# Nanobody substitutions against bacterial RidA

The target was RidA, a bacterial enamine deaminase. The site was a mostly helical surface with adjoining loops, where hydrophobic side chains lay among charged and polar ones.

Target sequence: MERRSYAVADGTYAQAAEIREPRRLLFVSGQVPADAEGEVPAGFRDQCALAWRNVGAQLEAAGMAYEHLVKVTVYLARREDRELAREVRQQVLGRLAHPPALTVVVVEIYDGAWLLEIEAIAAA

Starting nanobody (VHH) sequence: QVQLVESGGGLVQAGGSLRLSCAASGFDLDFRVVAWYRQAPGKQRELVAAISIRDTTNYADFVKGRFTISRGNAKNTVYLQMNSLSVEDTAVYYCATTAGRGPDAEVHYWGQGTQVTVSS

Computed backbone of the complex, before any changes:
């Protein structure tokens, strides 16, 4: 598989991500900020970290890692959380050799306790 | 820049113990599968232990309950506690981040290694 990321901004996302001849595509359902027992942390930072950890767990189950991400979509319940979401994403991903394409939007999420949801696509 | 730095190696008598540390910069180890590998002179690098994102652990058969992998609280650090060491444990030990806990997992980042020498 060949990868290219265009116009990389901060090491965690690109304006476009190109993949050629992947052998596997992984579609990660929207990950919510709940643990295996269904518990949801009170604050946004902990919810955001948990949602990212849940993305990582799905990647690991497929023998992949955050380094395999090609597209990420972050759904936020509140506009005020966008800067903290960026901070947590940078802590989780670090500087990637091939950052994914990224969309972040504010939407109404169907459980009022969830301050965010993260879906993703990975390739290997 | 992502960097993994091992420490805690050294010379120890057979039967003794060492605690290896792996410190990361540039990203948070709590969001990675972390593994320890070792390489003895003339041998291939081999998996020793791994810890998943959800803290499930995996150990090579030769460990036989002597080693424990764990995450350090709030220090961005992973440890390998090595007890009941024998001469056969002499090797350079490497910290790594991987795509899974198994011996066939893809490795994304390697540390520089720390030498462990067990004398009889």
């Amino acid at each position: 598989m060949e990868r290219r990321s265009y116009a990389v901004a901060d090491g965690t996302y690109a304006q476009a991500a190109e993949i050629r001849e992947p052998r596997r595509l992984l579609f990660v359902s929207g990950q919510v900020p709940a643990d295996a027992e269904g518990e949801v942390p009170a604050g946004f930072r902990d919810q955001c970290a948990l949602a990212w950890r849940n993305v990582g767990a799905q990647l690991e189950a497929a023998g992949m890692a955050y380094e395999h991400l090609v597209k990420v979509t972050v759904y936020l319940a509140r506009r005020e959380d966008r800067e903290l979401a960026r901070e947590v994403r940078q802590q989780v991903l670090g500087r990637l050799a091939h950052p994914p394409a990224l969309t972040v939007v504010v939407v109404e999420i169907y459980d009022g306790a969830w301050l965010l949801e993260i879906e993703a696509i990975a390739a290997a | 820049q992502v960097q993994l730095v091992e420490s805690g190696g050294g010379l120890v008598q057979a039967g003794g113990s060492l605690r290896l540390s792996c410190a990361a910069s540039g990203f948070d180890l709590d969001f990675r599968v972390v593994a320890w590998y070792r390489q003895a002179p003339g041998k291939q690098r081999e998996l020793v232990a791994a810890i998943s994102i959800r803290d499930t652990t995996n150990y090579a058969d030769f460990v036989k309950g002597r080693f424990t992998i764990s995450r350090g609280n709030a220090k961005n650090t992973v440890y390998l506690q090595m007890n009941s060491l024998s001469v056969e444990d002499t090797a350079v030990y490497y910290c790594a981040t991987t795509a899974g806990r198994g011996p066939d997992a893809e490795v994304h980042y390697w540390g520089q290694g720390t030498q462990v020498t067990v004398s009889s």

All structures and outcomes here were computed by a prediction model rather than measured, so real binding may differ. Residues were numbered sequentially along each chain, without an antibody numbering scheme. Each trial was compared with the parent sequence, meaning the best design up to that point.

## Trial 1: D30Y and G100N

If tested, D30Y in CDR1 with G100N in CDR3 was expected to come out far ahead of the starting sequence. Y30 kept the backbone hydrogen bond that D30 had made to target R53, and also packed against that arginine and hydrogen-bonded to it through its side chain. N100, like the glycine, only grazed the target.

Elsewhere, binder D55 gained a salt bridge with target R53, and binder F31 gained a backbone hydrogen bond to target Y66 and packing against Q91. Binder R101 lost its salt bridge with target E60. Aromatic rings sit well against arginine, making Y30 a plausible contributor, but neither substitution was tried alone. Both were carried forward.

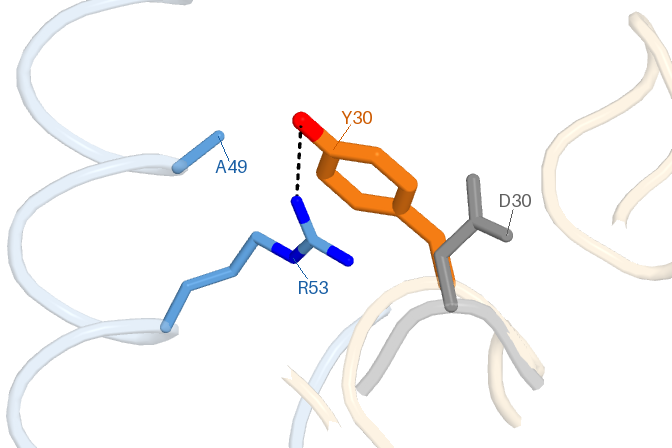
D30Y beside target A49 and R53, with the old side chain in gray, the new one in orange and target residues in blue. Each close-up shows one of several predicted models, with close polar atoms joined by dashes; the description keeps to bonds found in a majority of the models.

## Trial 2: S52R

Set against the parent sequence, the S52R variant was predicted to bind less well. The CDR2 serine had hardly reached target E60, whereas arginine packed against it and formed a salt bridge. Binder A99 meanwhile lost its packing against target G63. The new charge pair may not have repaid the cost of fitting in a long side chain, and S52 was retained.

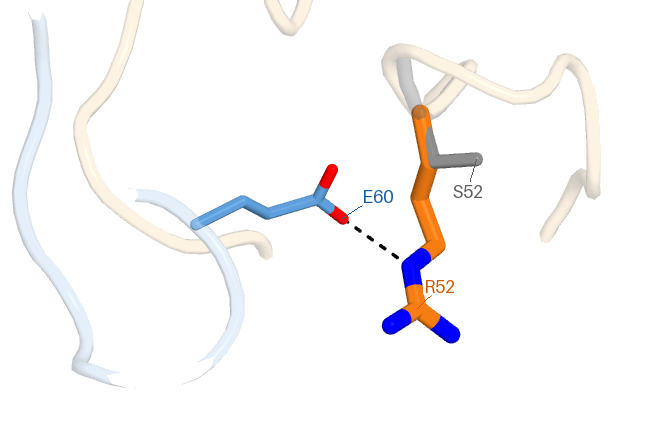
S52R beside target E60.

## Trial 3: F27R and N100I

Engineered into the parent sequence, F27R and N100I greatly loosened predicted binding. In CDR1, F27 had lightly brushed target residues Q91 to G94, while R27 formed a salt bridge with target D46 instead. I100 packed against target G63.

Despite some added packing elsewhere, the backbone hydrogen bond between binder D28 and target Q91 was lost. So were the side-chain bond from binder Y30 to target R53 and the packing of binder R32 against target Y66. The pair appeared to disturb CDR1, and neither substitution was kept.

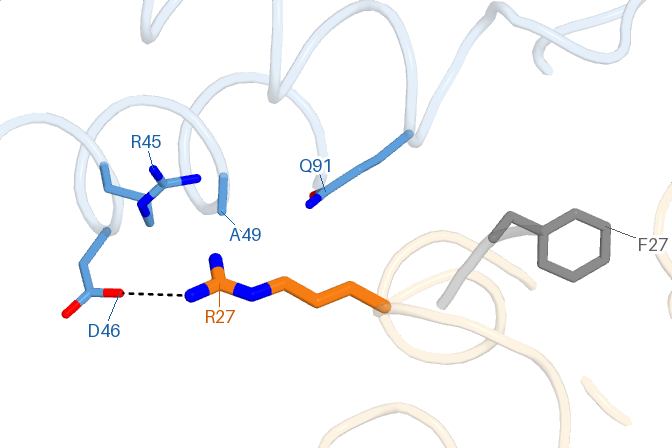
F27R with target R45, D46, A49 and Q91, the old binder overlaid on the new pose.

## Trial 4: R101T

With R101T present, the binder's hold on the target was expected to tighten. This CDR3 position made only glancing contact with target E60 before and after, so the contacts did not explain the gain. The arginine had already lost its salt bridge in trial 1, which may have made it dispensable. R101T joined the parent sequence.

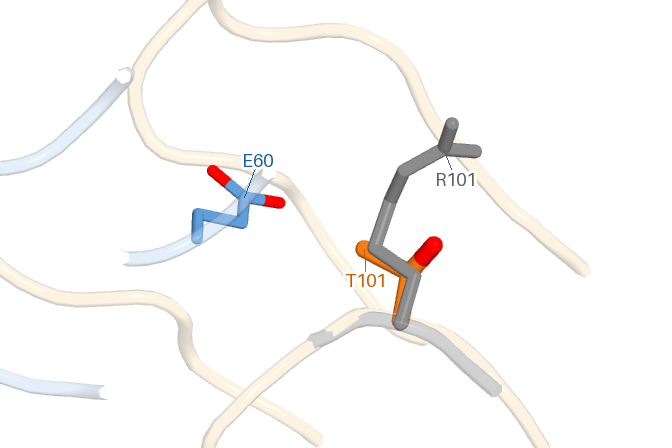
R101T beside target E60.

## Trial 5: F27S

In a test, F27S was expected to finish about level with the parent sequence. Serine replaced the ring's faint contacts with hydrogen bonds to the backbone of target Q91 and V92. Binder Q1 and G26 gained backbone bonds with target R95 and G94 respectively, while binder D28 stopped packing against target Q91. The added bonds brought no clear net benefit, and F27 stayed.

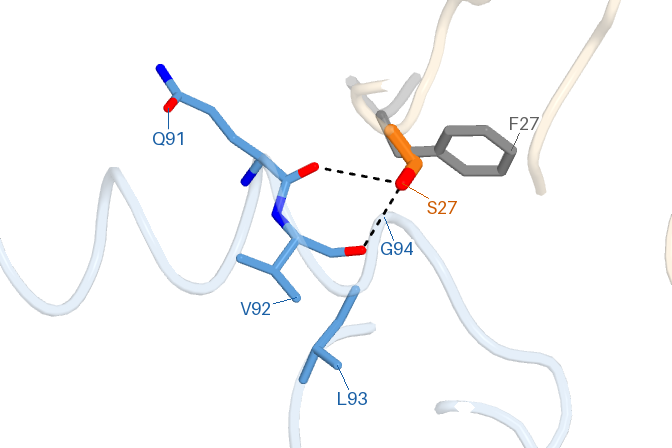
F27S beside target Q91, V92, L93 and G94.

## Trial 6: F27T

Compared with the parent sequence, the F27T variant showed inferior computed binding. Threonine made no consistent target contact. Binder D28 exchanged its backbone-to-backbone bond with target Q91 for a different hydrogen bond to that residue, and binder R32 lost its contacts with target Y66 and V92. Since serine was tolerated, the cause was probably a disturbed loop more than the missing ring. F27T was dropped.

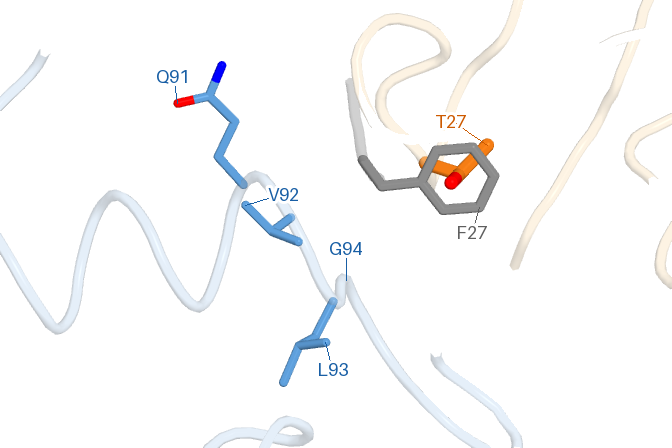
F27T beside target Q91, V92, L93 and G94.

## Trial 7: D28L and S52K

Introduced together, D28L and S52K sharply weakened modelled binding. In CDR1, L28 kept the aspartate's backbone bond and packing with target Q91. K52 packed against target E60 without forming a salt bridge, and binder F31 lost its backbone bond to target Y66 and its packing against Q91. As with S52R, a long cation may have fitted poorly at position 52, although D28L could also have contributed. Neither was kept.

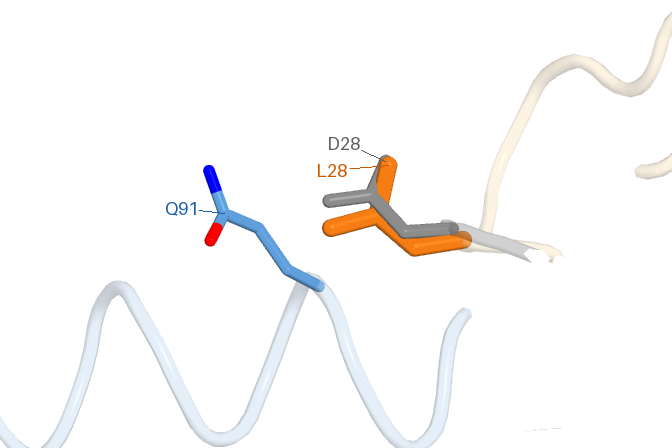
D28L beside target Q91.

## Trial 8: I53Y

Once I53Y was present, the binder's hold was predicted to loosen greatly. The CDR2 isoleucine had packed against target R53 and G56, with backbone hydrogen bonds to R53 and E60. The tyrosine variant could not be placed reliably on the target, so its contacts were unknown. A bulky ring may not have fitted so close to the helix. I53 was retained.

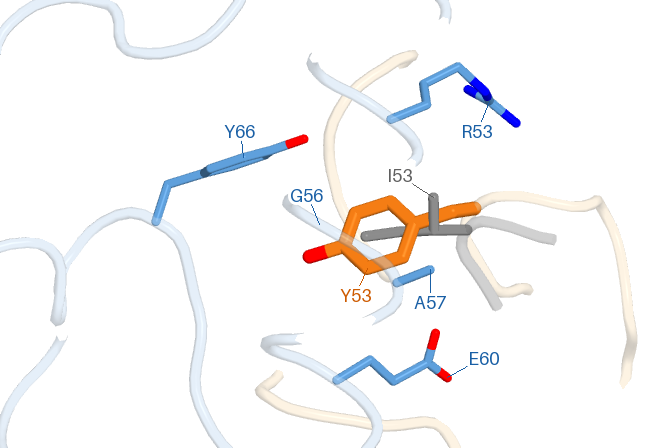
I53Y with target R53, G56, A57, E60 and Y66.

## Trial 9: R32S

If tested, R32S was expected to fall far behind the parent sequence. This CDR1 arginine had packed against target Y66, formed a salt bridge with E67 and hydrogen-bonded to the backbone of V92 and L93. Serine merely brushed target R95, and binder D28 and F31 lost their backbone bonds to the target. New contacts from binder S52 and Y109 did not compensate. Arginine's reach and charge probably tied this part of the interface together, and it was retained.

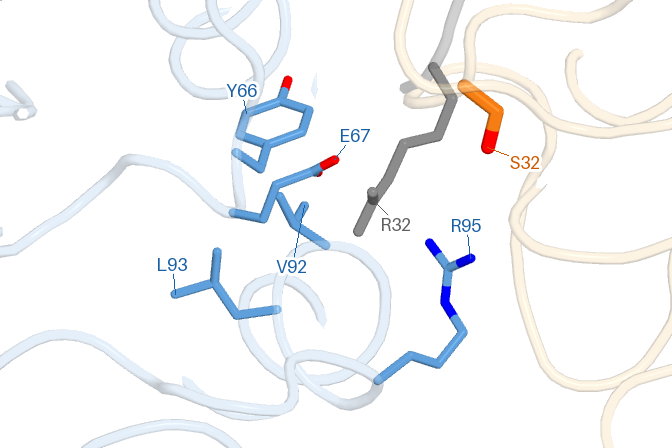
R32S with target Y66, E67, V92, L93 and R95.

## Trial 10: V33N and A99R

Set against the parent sequence, the variant carrying V33N and A99R had far poorer predicted binding. V33 in CDR1 had rested against target E60, and A99 in CDR3 against target G63. No dependable binding arrangement emerged for the variant. Added polarity or bulk may have spoiled these close fits, but the two effects could not be separated. Both substitutions were discarded.

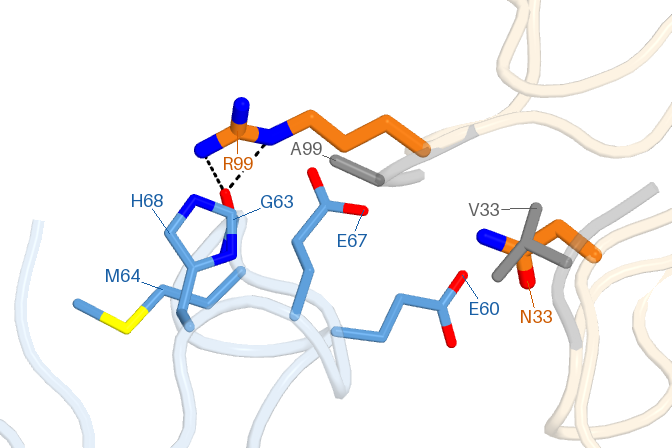
A99R and V33N with target E60, G63, M64, E67 and H68.

## Trial 11: F27Y

Built into the parent sequence, F27Y loosened computed binding. Tyrosine gained a hydrogen bond to target E67, which phenylalanine's ring could not make. However, binder D28 again traded its backbone-to-backbone bond with target Q91 for another hydrogen bond, and binder F31 and R32 lost bonds to target Y66 and L93 respectively. The new contact seemed to come at the expense of the surrounding loop, so F27 stayed.

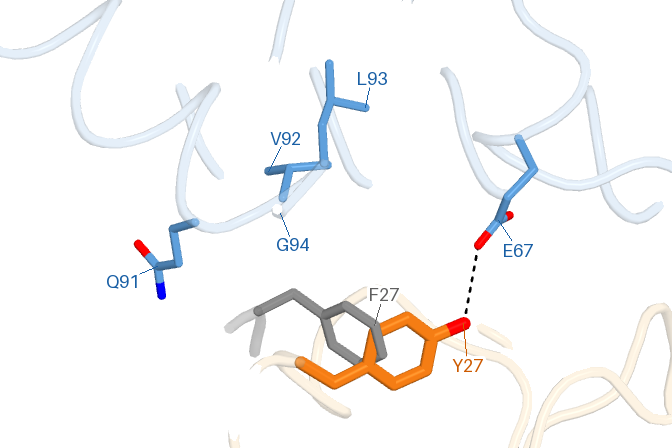
F27Y with target E67, Q91, V92, L93 and G94.

## Trial 12: F31V and A99N

With F31V and A99N in place, the binder's hold was expected to weaken. F31 in CDR1 had nestled among target A49, W52, R53, Y66, Q91 and V92, and the smaller valine no longer packed against W52, Y66 or Q91. Position 99 exchanged packing against target G63 for packing and a hydrogen bond with E67.

The binder also shifted, gaining contacts through G26, F27 and Y30 while losing others through D28 and R32. Poorer filling of the pocket was a plausible cause, though F31V was not tried alone. The pair was not kept.

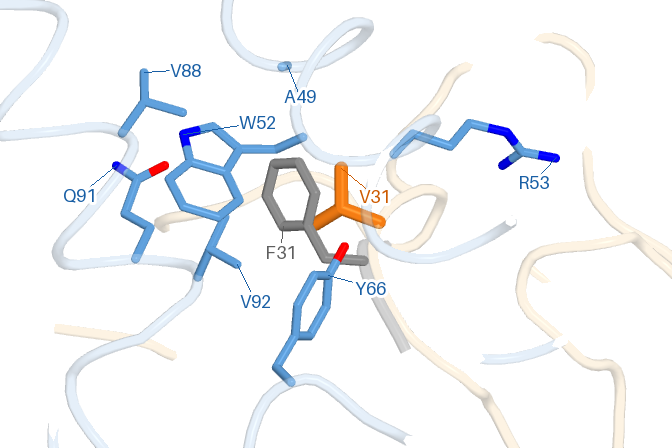
F31V among target A49, W52, R53, Y66, V88, Q91 and V92.

## Trial 13: F31M

In a test, F31M was expected to trail the parent sequence by a wide margin. Methionine kept much of the packing and the backbone bond to target Y66 but, like valine, lost contact with target W52 and Q91. Hydrophobicity alone seemed insufficient in a pocket suited to a broad, rigid ring. F31 was retained.

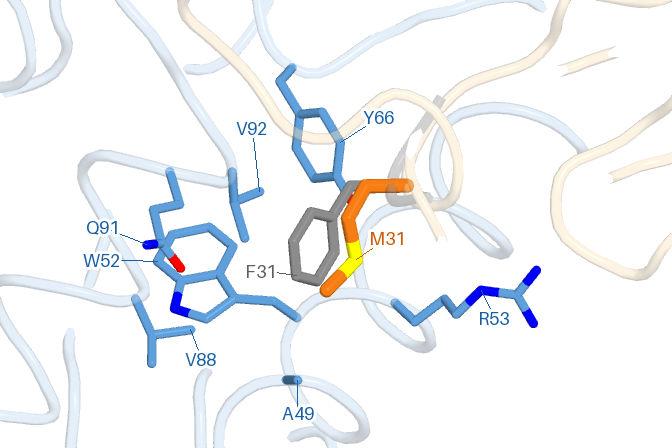
F31M among target A49, W52, R53, Y66, V88, Q91 and V92.

## Trial 14: H108M

Compared with the parent sequence, the H108M variant showed superior predicted binding. The CDR3 histidine had packed against target A65 and E67, and methionine extended this to H68. Binder E106 also regained a hydrogen bond to target H68, although that bond had appeared in unfavorable variants too. A flexible, nonpolar side chain probably fitted this surface more closely. H108M was carried forward.

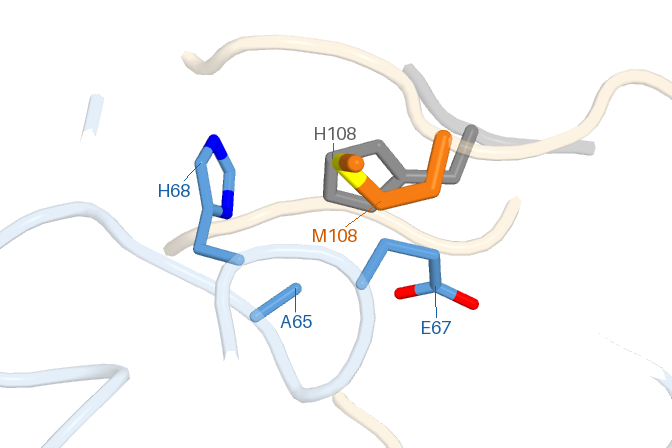
H108M beside target A65, E67 and H68.

## Trial 15: I53D

Engineered into the parent sequence, I53D weakened modelled binding. Aspartate kept the backbone bond to target R53 but lost the packing against R53 and G56, and placed a negative charge near target E60. Binder R54 gained a salt bridge with that glutamate while losing its bond to target N54, and binder Y30 and F31 lost backbone bonds to the target. Lost packing and charge repulsion were likely causes, and I53 stayed.

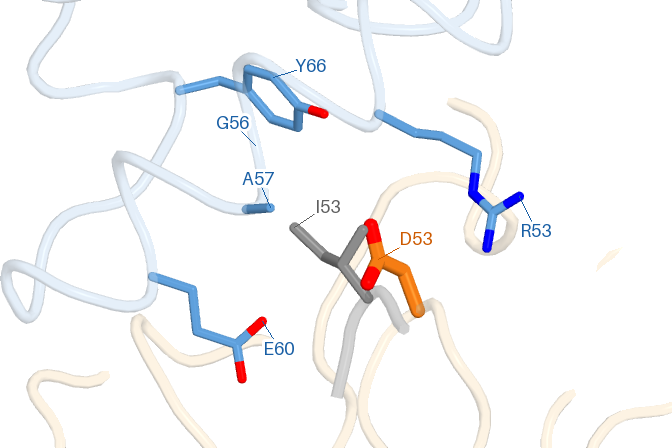
I53D with target R53, G56, A57, E60 and Y66.

## Trial 16: M108K

With M108K present, the binder's hold was predicted to loosen. Lysine still packed against target A65 and E67, but lost H68 and formed no salt bridge with E67. Histidine had also lacked that packing, suggesting that contact with H68 mattered more here than a positive charge. M108 was retained.

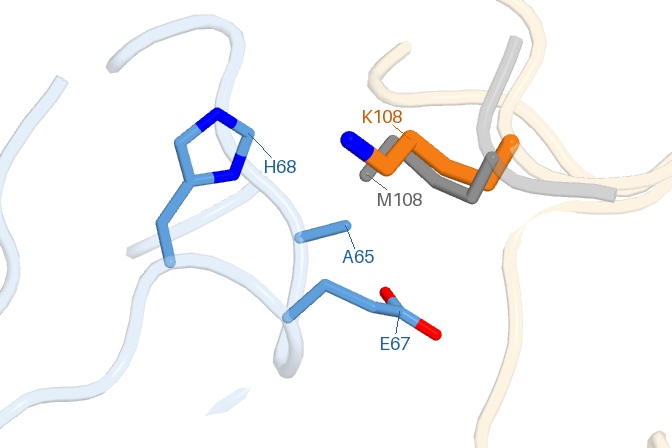
M108K beside target A65, E67 and H68.

## Final design: D30Y, G100N, R101T and H108M

The best design came from trial 14. It was predicted to bind far better than the starting nanobody, and its interface was modelled with confidence.

Final sequence: QVQLVESGGGLVQAGGSLRLSCAASGFDLYFRVVAWYRQAPGKQRELVAAISIRDTTNYADFVKGRFTISRGNAKNTVYLQMNSLSVEDTAVYYCATTANTGPDAEVMYWGQGTQVTVSS

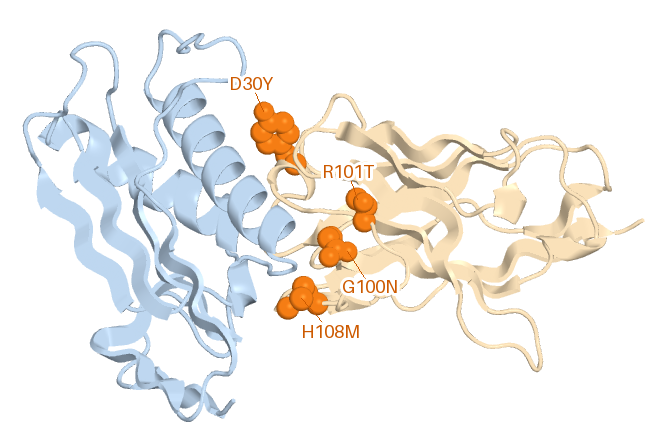
The whole final complex, with the target in pale blue, the binder in pale orange and side chains that differ from the start as orange spheres.

## What the predictions favored against RidA

CDR1 carried much of the interface. The predictions favored phenylalanine at binder position 31, in the pocket by target W52 and Y66, and arginine at 32, linking target E67 to the backbone of V92 and L93. Tyrosine at 30, against target R53, was favored jointly with N100. Position 27 tolerated serine, while every unfavorable variant there lost the backbone-to-backbone bond between binder D28 and target Q91.

In CDR2, the predictions favored a small serine at 52 and an aliphatic isoleucine at 53, with binder R54 and D55 supplying polar contacts. In CDR3, they favored methionine at 108 and, for reasons the contacts left unclear, threonine over arginine at 101. Compact, nonpolar V33 and A99 also appeared worth keeping, though they were changed only in paired substitutions.

The predictions argued against long cations at 52, a bulky ring or an acid at 53, lysine at 108, and removing the ring at 31 or the arginine at 32. New salt bridges and hydrogen bonds tended not to help when established CDR1 contacts were lost with them.